# Mutating a minibinder against a bacterial hemerythrin-like metal-binding protein

Target sequence: MPAVQWSDDLSSGFKEIDDQHKELINRVNKLLDACNSGKGRQEIGETLNFLSDYVVEHFNSEEKYMKQYNYPGLNEQIEQHKYFVNYVGDLKKDFEQNGPSISLTMKLSKNLVDWLVNHIMKVDKKAGAFLKEKAR

Starting minibinder: MSEELRTAIAEEATSLSLYEMYLRVLEYYEREADELGASREERREVRRAIRDAKRSVRRSKRELRRLIREARRQ

Predicted complex (target, then binder):
Amino acid sequence: MPAVQWSDDLSSGFKEIDDQHKELINRVNKLLDACNSGKGRQEIGETLNFLSDYVVEHFNSEEKYMKQYNYPGLNEQIEQHKYFVNYVGDLKKDFEQNGPSISLTMKLSKNLVDWLVNHIMKVDKKAGAFLKEKAR
Amino acid sequence: MSEELRTAIAEEATSLSLYEMYLRVLEYYEREADELGASREERREVRRAIRDAKRSVRRSKRELRRLIREARRQ
């Protein structure tokens, strides 16, 4: 199955953020490929462990640059970040209590896809344009 | 082609690929529901998710075609 590819046209203008987005894309490809070949149960735990650490690091990095350059959308970003952190925590708790399931795999897969589409495309587009202008 | 248009095309192509991969996962679950031991509720969830994913794919395809047409005019 063709993997989702990083394109330089998706760049935020910040290498740290771009590297983190590339890593997230790689993990989504790995999860979805595993699911499509019947190995999703084996991959869910690793994906949730990755996300638990990744979302904290990634959001701290984004908020750091947004604070540094006085991005006016910072508070909205913090609320979206809190929402996603809590959601990942809920999925991890569900996994630890009940193990992998079709429902859990679907929820994780859909939310990762939605997050990439909505966060990278919408959030990074608007914030990235502002930050690139200020950082130059 | 403007930088904004090139970026929009890349974003929509990425969105389309993501929803297509997700749709293939859902179709796998629909085909293998018995082998995977899917509950009645999980089967309904899968069918609903397939309908939603197909709508997302169609929307992304339509938007991508629109953006490509706009790029050809530039």
């Amino acid at each position: 199955m063709p993997a989702v590819q990083w394109s330089d046209d998706l760049s935020s203008g910040f290498k740290e953020i771009d590297d983190q987005h590339k890593e997230l894309i790689n993990r989504v490809n790995k999860l979805l490929d595993a699911c499509n070949s019947g190995k999703g149960r084996q991959e869910i735990g690793e994906t949730l462990n990755f996300l638990s650490d990744y979302v904290v690091e990634h959001f701290n990095s984004e908020e750091k640059y947004m604070k540094q350059y006085n991005y006016p959308g910072l508070n909205e970003q913090i609320e979206q970040h809190k929402y996603f952190v809590n959601y990942v925590g809920d999925l991890k708790k569900d996994f630890e209590q009940n193990g992998p399931s079709i429902s859990l795999t679907m929820k994780l897969s859909k939310n990762l896809v939605d997050w990439l589409v909505n966060h990278i495309m919408k959030v990074d587009k608007k914030a990235g344009a502002f930050l690139k202008e200020k950082a130059r | 082609m403007s930088e904004e248009l090139r970026t929009a095309i890349a974003e929509e192509a990425t969105s389309l690929s993501l929803y297509e991969m997700y749709l293939r996962v859902l179709e796998y679950y629909e085909r293998e529901a018995d082998e995977l031991g899917a509950s009645r509720e999980e089967r309904r969830e899968v069918r609903r998710a397939i309908r939603d994913a197909k709508r997302s794919v169609r929307r992304s395809k339509r938007e991508l075609r629109r953006l490509i047409r706009e790029a050809r005019r530039q």

All structures here are computed rather than measured, as is every verdict on whether a mutation strengthens, weakens or preserves binding.

## Y28F/A38M

Does Y28F/A38M improve predicted binding? Yes. On the binder's first helix, Phe28 keeps tyrosine's contacts with target Asn36 and Gly38 and adds Ser37. In the binder's loop, Met38 rests against target Ile102, which alanine only grazed, while binder Leu36 loses that packing. Better nonpolar coverage may explain the gain, though either mutation could be responsible. This becomes the working design.

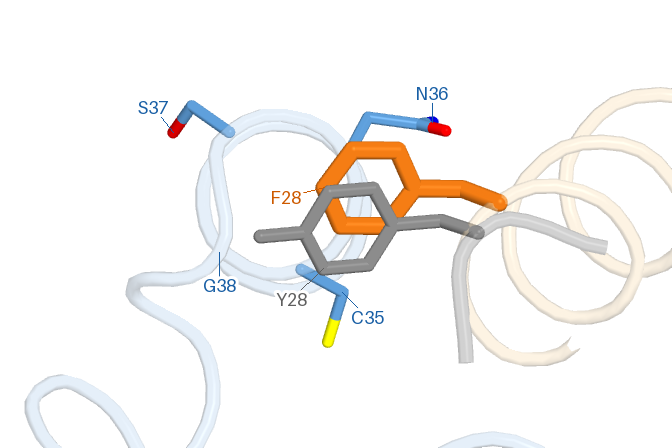
Y28F beside target Asn36, Ser37 and Gly38, with the old side chain gray, the new one orange and target residues blue. The close-ups each come from a single predicted structure, whose polar contacts are dashed; the discussion ignores those that don't recur across predictions.

## L18Y/E42D

True or false: L18Y/E42D changes predicted binding very little? False; it deteriorates sharply. Binder Leu18 sits against the target's hydrophobic Val4, Leu116 and Val117, and the bulkier tyrosine, perhaps a poor fit, trades Val117 for Met121. On the second helix, the shorter Asp42 loses glutamate's hydrogen bonds to the backbone of target Ile102 and Ser103.

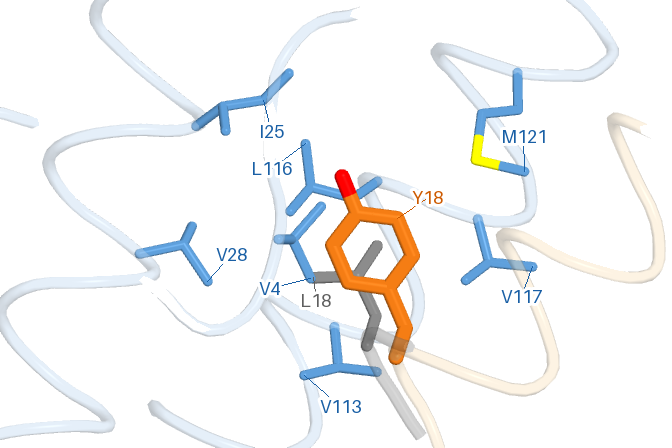
L18Y among target Val4, Leu116, Val117 and Met121.

## R24L/E45L

Which way does predicted affinity move with R24L/E45L? Steeply downward. Binder Leu24 keeps arginine's contact with target Met1 and adds Pro2. Leu45 cannot hydrogen bond to target Ser103 as glutamate did, and binder Glu42 also loses its bond there. Putting greasy side chains at two formerly charged positions may be costly.

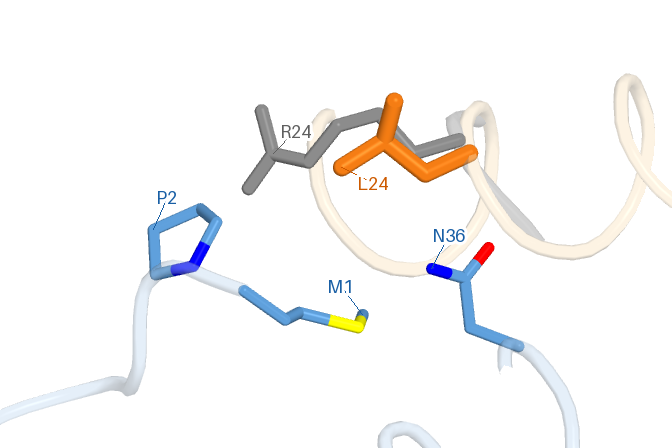
R24L near target Met1, Pro2 and Asn36.

## M21D/L36I

Should we expect M21D/L36I to improve the binder? No, expect no meaningful change. Binder Met21 touches target Met1, Ala3, Val4 and Leu32, while aspartate keeps only Met1. Ile36 trades a backbone hydrogen bond with target Arg41 for packing on Ile102. Binder Glu42 and Glu45 again lose their Ser103 bonds, so those alone probably don't explain the previous drop. The working design stays.

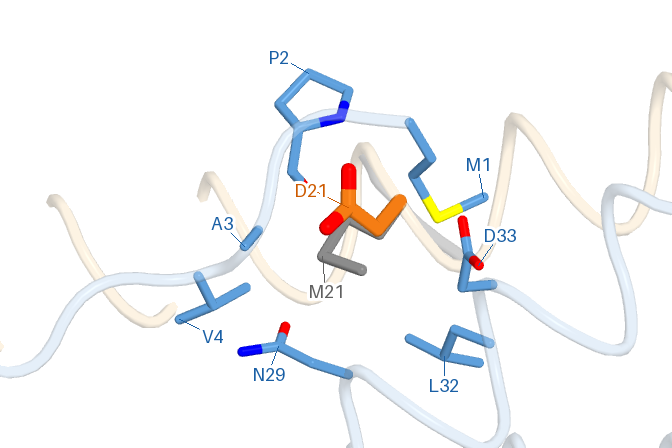
M21D with target Met1, Ala3, Val4 and Leu32.

## S17Q/M21R

Does S17Q/M21R make the modelled association less stable? No, it becomes more stable. Binder Arg21 still lies along target Met1, Ala3 and Leu32, and its charged tip adds a hydrogen bond to Asn29 and a salt bridge with Asp33. Gln17, like serine, only skims the target near Val4. Arginine therefore looks the likelier contributor, and both mutations are carried forward.

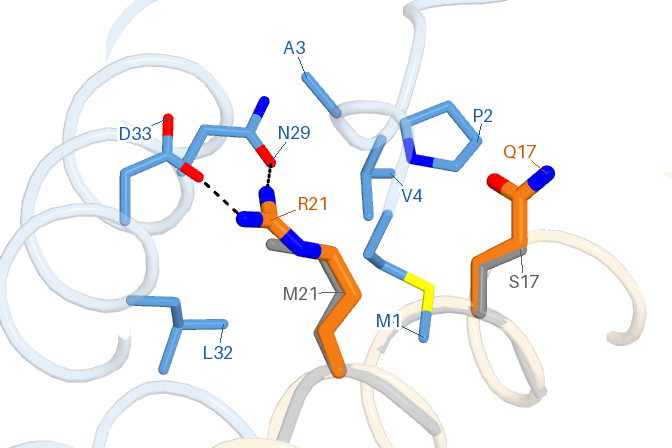
M21R and S17Q near target Val4, Asn29, Leu32 and Asp33.

## R24S/S60Y

Is R24S/S60Y a predicted improvement? No; it is neither better nor worse. Binder position 24 exchanges packing on target Met1 for a hydrogen bond to Asn36. On the second helix, Tyr60 reaches target Val117, where serine had no lasting contact. The new contacts bring no net benefit, and neither mutation is kept.

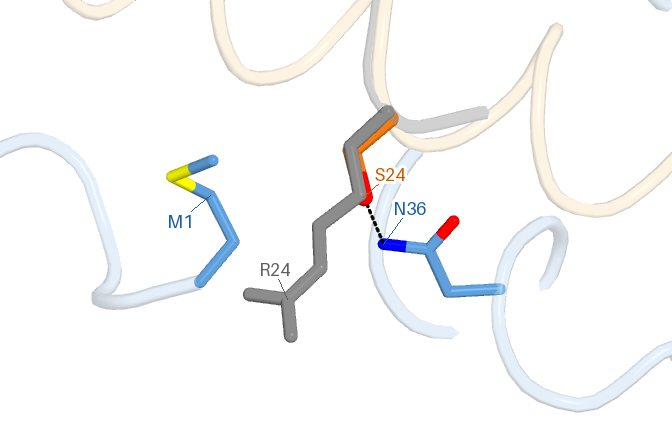
R24S with target Met1 and Asn36.

## E27Q/S39T

True or false: E27Q/S39T leaves predicted binding much as it is? True. Neither binder position, on the first helix and in the loop respectively, holds a contact with the target before or after, which probably explains the tolerance. Binder Leu36 picks up a backbone hydrogen bond to target Arg41, but the working design stands.

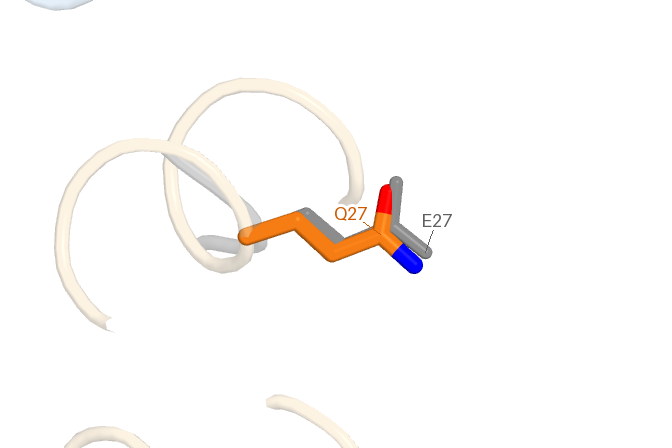
E27Q, with no target residue close enough to draw.

## E11D/T14G/Y29L/L36Q

Where does E11D/T14G/Y29L/L36Q take predicted affinity? Far downward. Binder Asp11 forms a salt bridge with target Lys125 but gives up Leu10 and Met121. Gly14 also loses most of its contact with Met121, and glycine tends to destabilize helices. Binder Leu29 keeps target Ile102 but swaps Met106 for Thr105, Gln36 drifts out of contact, and the binder's hold on target Asp9 goes. One salt bridge seemingly cannot replace so much packing.

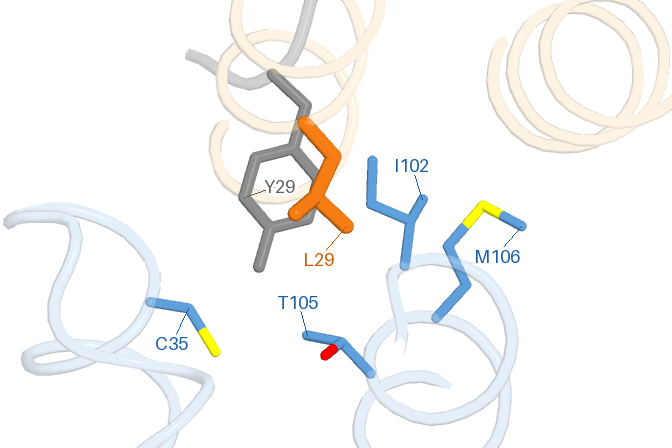
Y29L beside target Ile102, Thr105 and Met106.

## R21G/Y22F/F28W/Y29W

If we introduce R21G/Y22F/F28W/Y29W, should the binder improve? No, expect a large decline. Binder Gly21 forfeits arginine's links to target Asn29 and Asp33 and most of its packing. Phe22 keeps target Ser109 and Lys110 and adds Val113. The tryptophans may be too bulky: Trp28 loses target Asn36, and Trp29 loses Ile102 while gaining Cys35 and Thr105. No single culprit can be isolated.

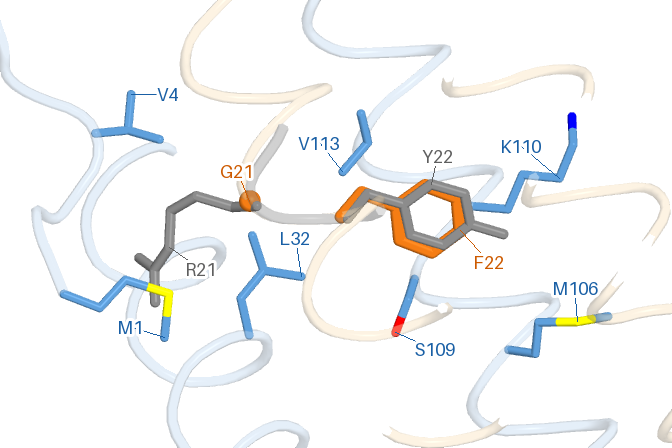
Y22F and R21G with target Leu32, Ser109, Lys110 and Val113.

## T7S/E20Q/R24S/V46A

Does T7S/E20Q/R24S/V46A destabilize the modelled complex? No, it stabilizes it. Binder Ser7 preserves a hydrogen bond to the backbone of target Asp9, Gln20 still only brushes Met1, and Ser24 again bonds to Asn36. On the second helix, Ala46 keeps valine's contact with target Met106.

Elsewhere, binder Tyr22 gains a hydrogen bond to the Met106 backbone, while Tyr29 bonds to target Thr105 and touches Cys35. Perhaps the smaller alanine lets these rings settle, as R24S brought no gain alongside S60Y. All four mutations enter the working design.

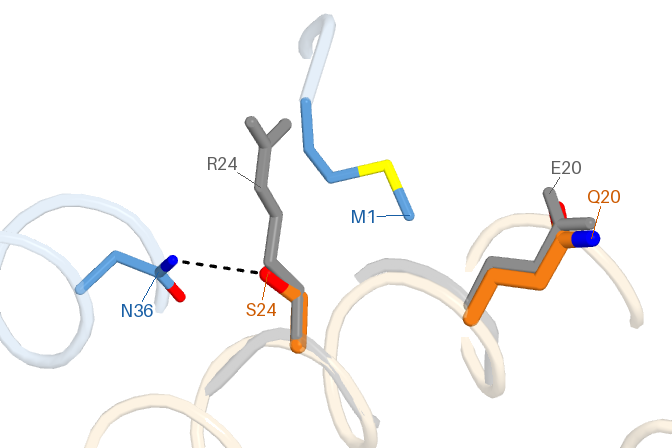
R24S and E20Q near target Met1 and Asn36.

## Y19H/L26G

Does Y19H/L26G represent better predicted binding? No, a major regression. Binder Tyr19 covers target Val113 and Val117 and hydrogen bonds to Asp114; histidine merely grazes Lys110. Gly26 loses leucine's contact with target Met106. The binder shifts position and loses its packing on target Asp9, suggesting that one or both of these mid-helix side chains anchor it.

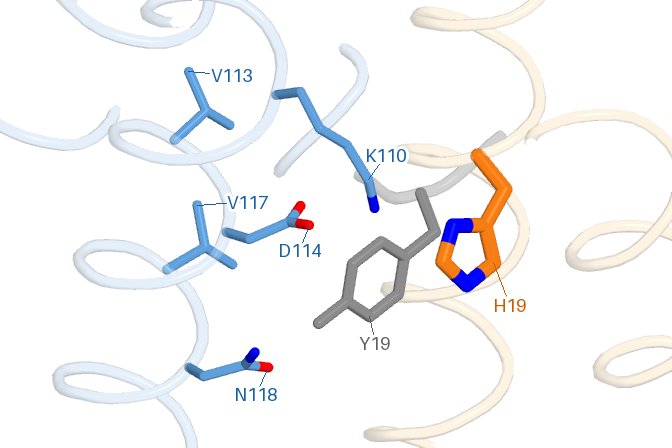
Y19H with target Lys110, Val113, Asp114 and Val117.

## Q17S/S24N

True or false: Q17S/S24N hardly alters predicted binding? True. In the working design, binder Gln17 now hydrogen bonds to the backbone of target Pro2 and Ala3, which the shorter serine fails to do. Asn24 loses the bond to target Asn36. These bonds appear dispensable, but the mutant offers no gain and is set aside.

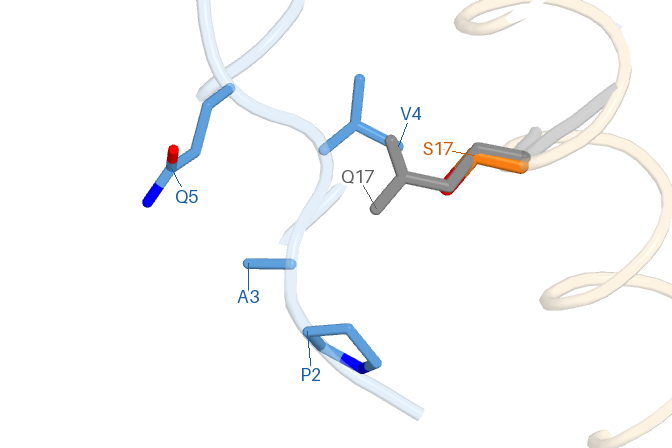
Q17S beside target Pro2, Ala3 and Val4.

## Q17K/Q20R

Which way does predicted affinity go with Q17K/Q20R? Nowhere; it stays put. Binder Lys17 loses those same backbone bonds, while Arg20 lies more fully against target Met1 than glutamine did. The target's N-terminal loop seems to accept various polar neighbours. The working design is unchanged.

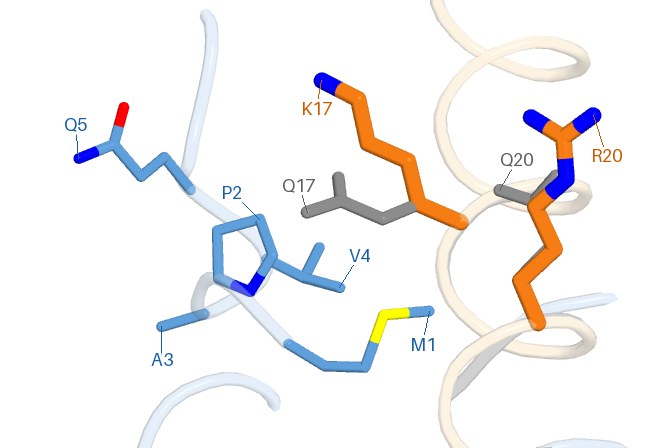
Q17K and Q20R along target Met1, Pro2, Ala3 and Val4.

## R6K/E45D

Would we expect R6K/E45D to help? No, expect about the same binding. Near the binder's N-terminus, Lys6 loses arginine's salt bridge with target Asp9. The shorter Asp45 loses the hydrogen bond to target Ser103, and binder Tyr22 loses its bond to Met106. Such polar contacts may add little because water competes for them. Neither mutation is adopted.

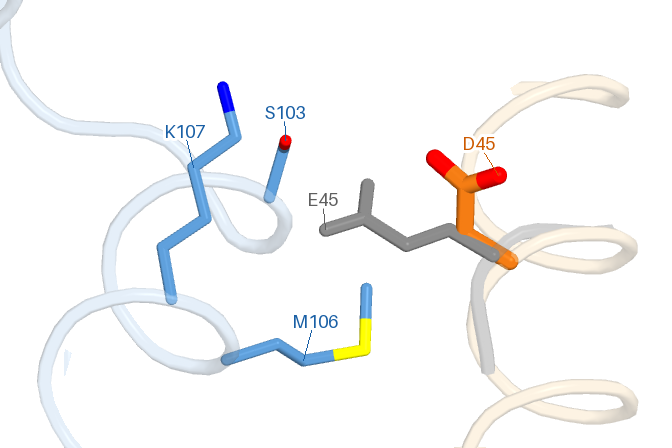
E45D near target Ser103, Met106 and Lys107.

## A10E/Y19L/R21K/F28Y

Does A10E/Y19L/R21K/F28Y make the predicted association less stable? Yes. Binder Glu10 gains packing but brings a negative charge close to target Asp9. Leu19 keeps target Val117 while losing Val113 and the Asp114 hydrogen bond. Lys21 preserves the salt bridge with target Asp33, and Tyr28 touches the same residues as phenylalanine. Charge repulsion and the missing Tyr19 ring are the likeliest causes.

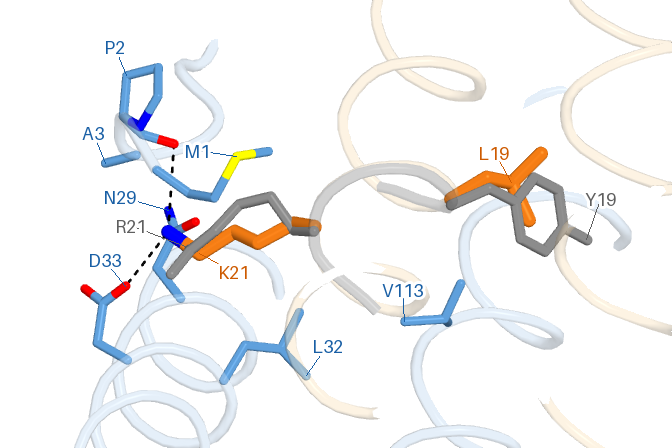
R21K and Y19L with target Asn29, Leu32, Asp33 and Val113.

## R21K/F28M/E42A/E45N

Is R21K/F28M/E42A/E45N an improvement in modelled binding? No, a severe regression. Binder Lys21 reproduces arginine's contacts, which points suspicion elsewhere. Met28 retains target Asn36 but loses Ser37 and Gly38. Ala42 and Asn45 abandon the glutamates' bonds and packing around target Ser103, and binder Tyr29 loses Cys35 and Thr105. Together, these losses probably loosen this end of the interface.

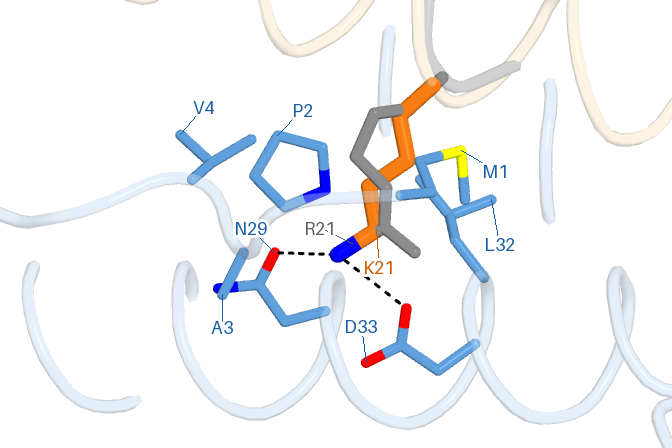
R21K with target Met1, Asn29, Leu32 and Asp33.

## Q17V/Y29K

True or false: Q17V/Y29K makes little difference to predicted binding? False; it deteriorates greatly. The mutant cannot be placed reliably on the target, so its contacts are unknown. Binder position 17 has tolerated serine and lysine, though valine suits helices poorly. The stronger suspect is Lys29, a charge replacing the ring that covered the target's nonpolar Cys35, Ile102 and Met106.

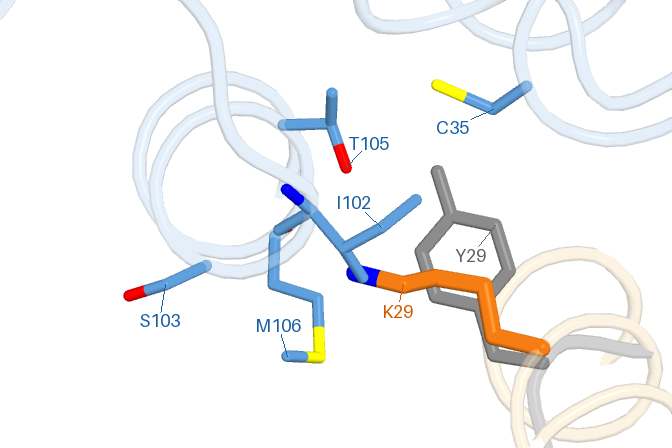
Y29K laid onto the earlier design's pose, beside target Cys35, Ile102, Thr105 and Met106.

## The resulting design

The best design combines Y28F/A38M, S17Q/M21R and T7S/E20Q/R24S/V46A. It is predicted to bind far better than the start, with a confidently modelled interface.

Final sequence: MSEELRSAIAEEATSLQLYQRYLSVLEFYEREADELGMSREERREARRAIRDAKRSVRRSKRELRRLIREARRQ

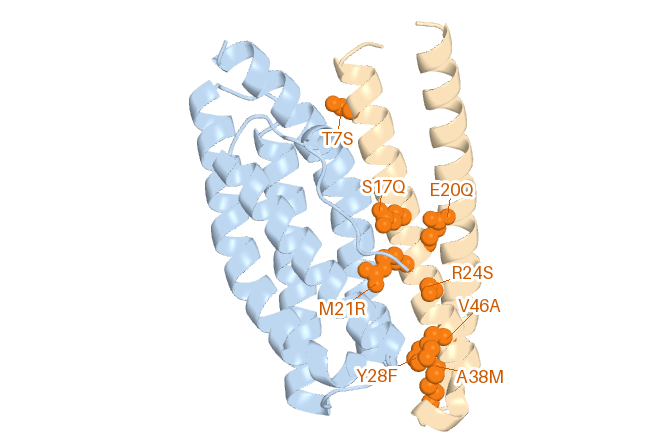
The final complex, with the target pale blue, the binder pale orange and side chains that differ from the start as orange spheres.

## What this target wants

Since mutations always came in groups, these preferences are inferences. The predictions favor a first helix that covers the target's hydrophobic patches: binder Leu18 and Tyr19 at target Val117, Leu26 at Met106, and Tyr29 across Cys35, Ile102 and Met106. Every mutant that replaced one of these fared worse.

They also favor a long, positive side chain at binder position 21 to reach target Asp33, a phenylalanine-sized ring at 28 against target Asn36 to Gly38, and methionine at 38 against target Ile102. Alanine suffices at 46. Binder Glu42 and Glu45 are best kept near target Ser103, although their hydrogen bonds can lapse without penalty. Binder positions 17, 20 and 24 accept several polar residues.

The predictions argue against glycine on the binding helix, oversized rings at 18, 28 or 29, a charge at 29, and an acidic residue at 10 facing target Asp9.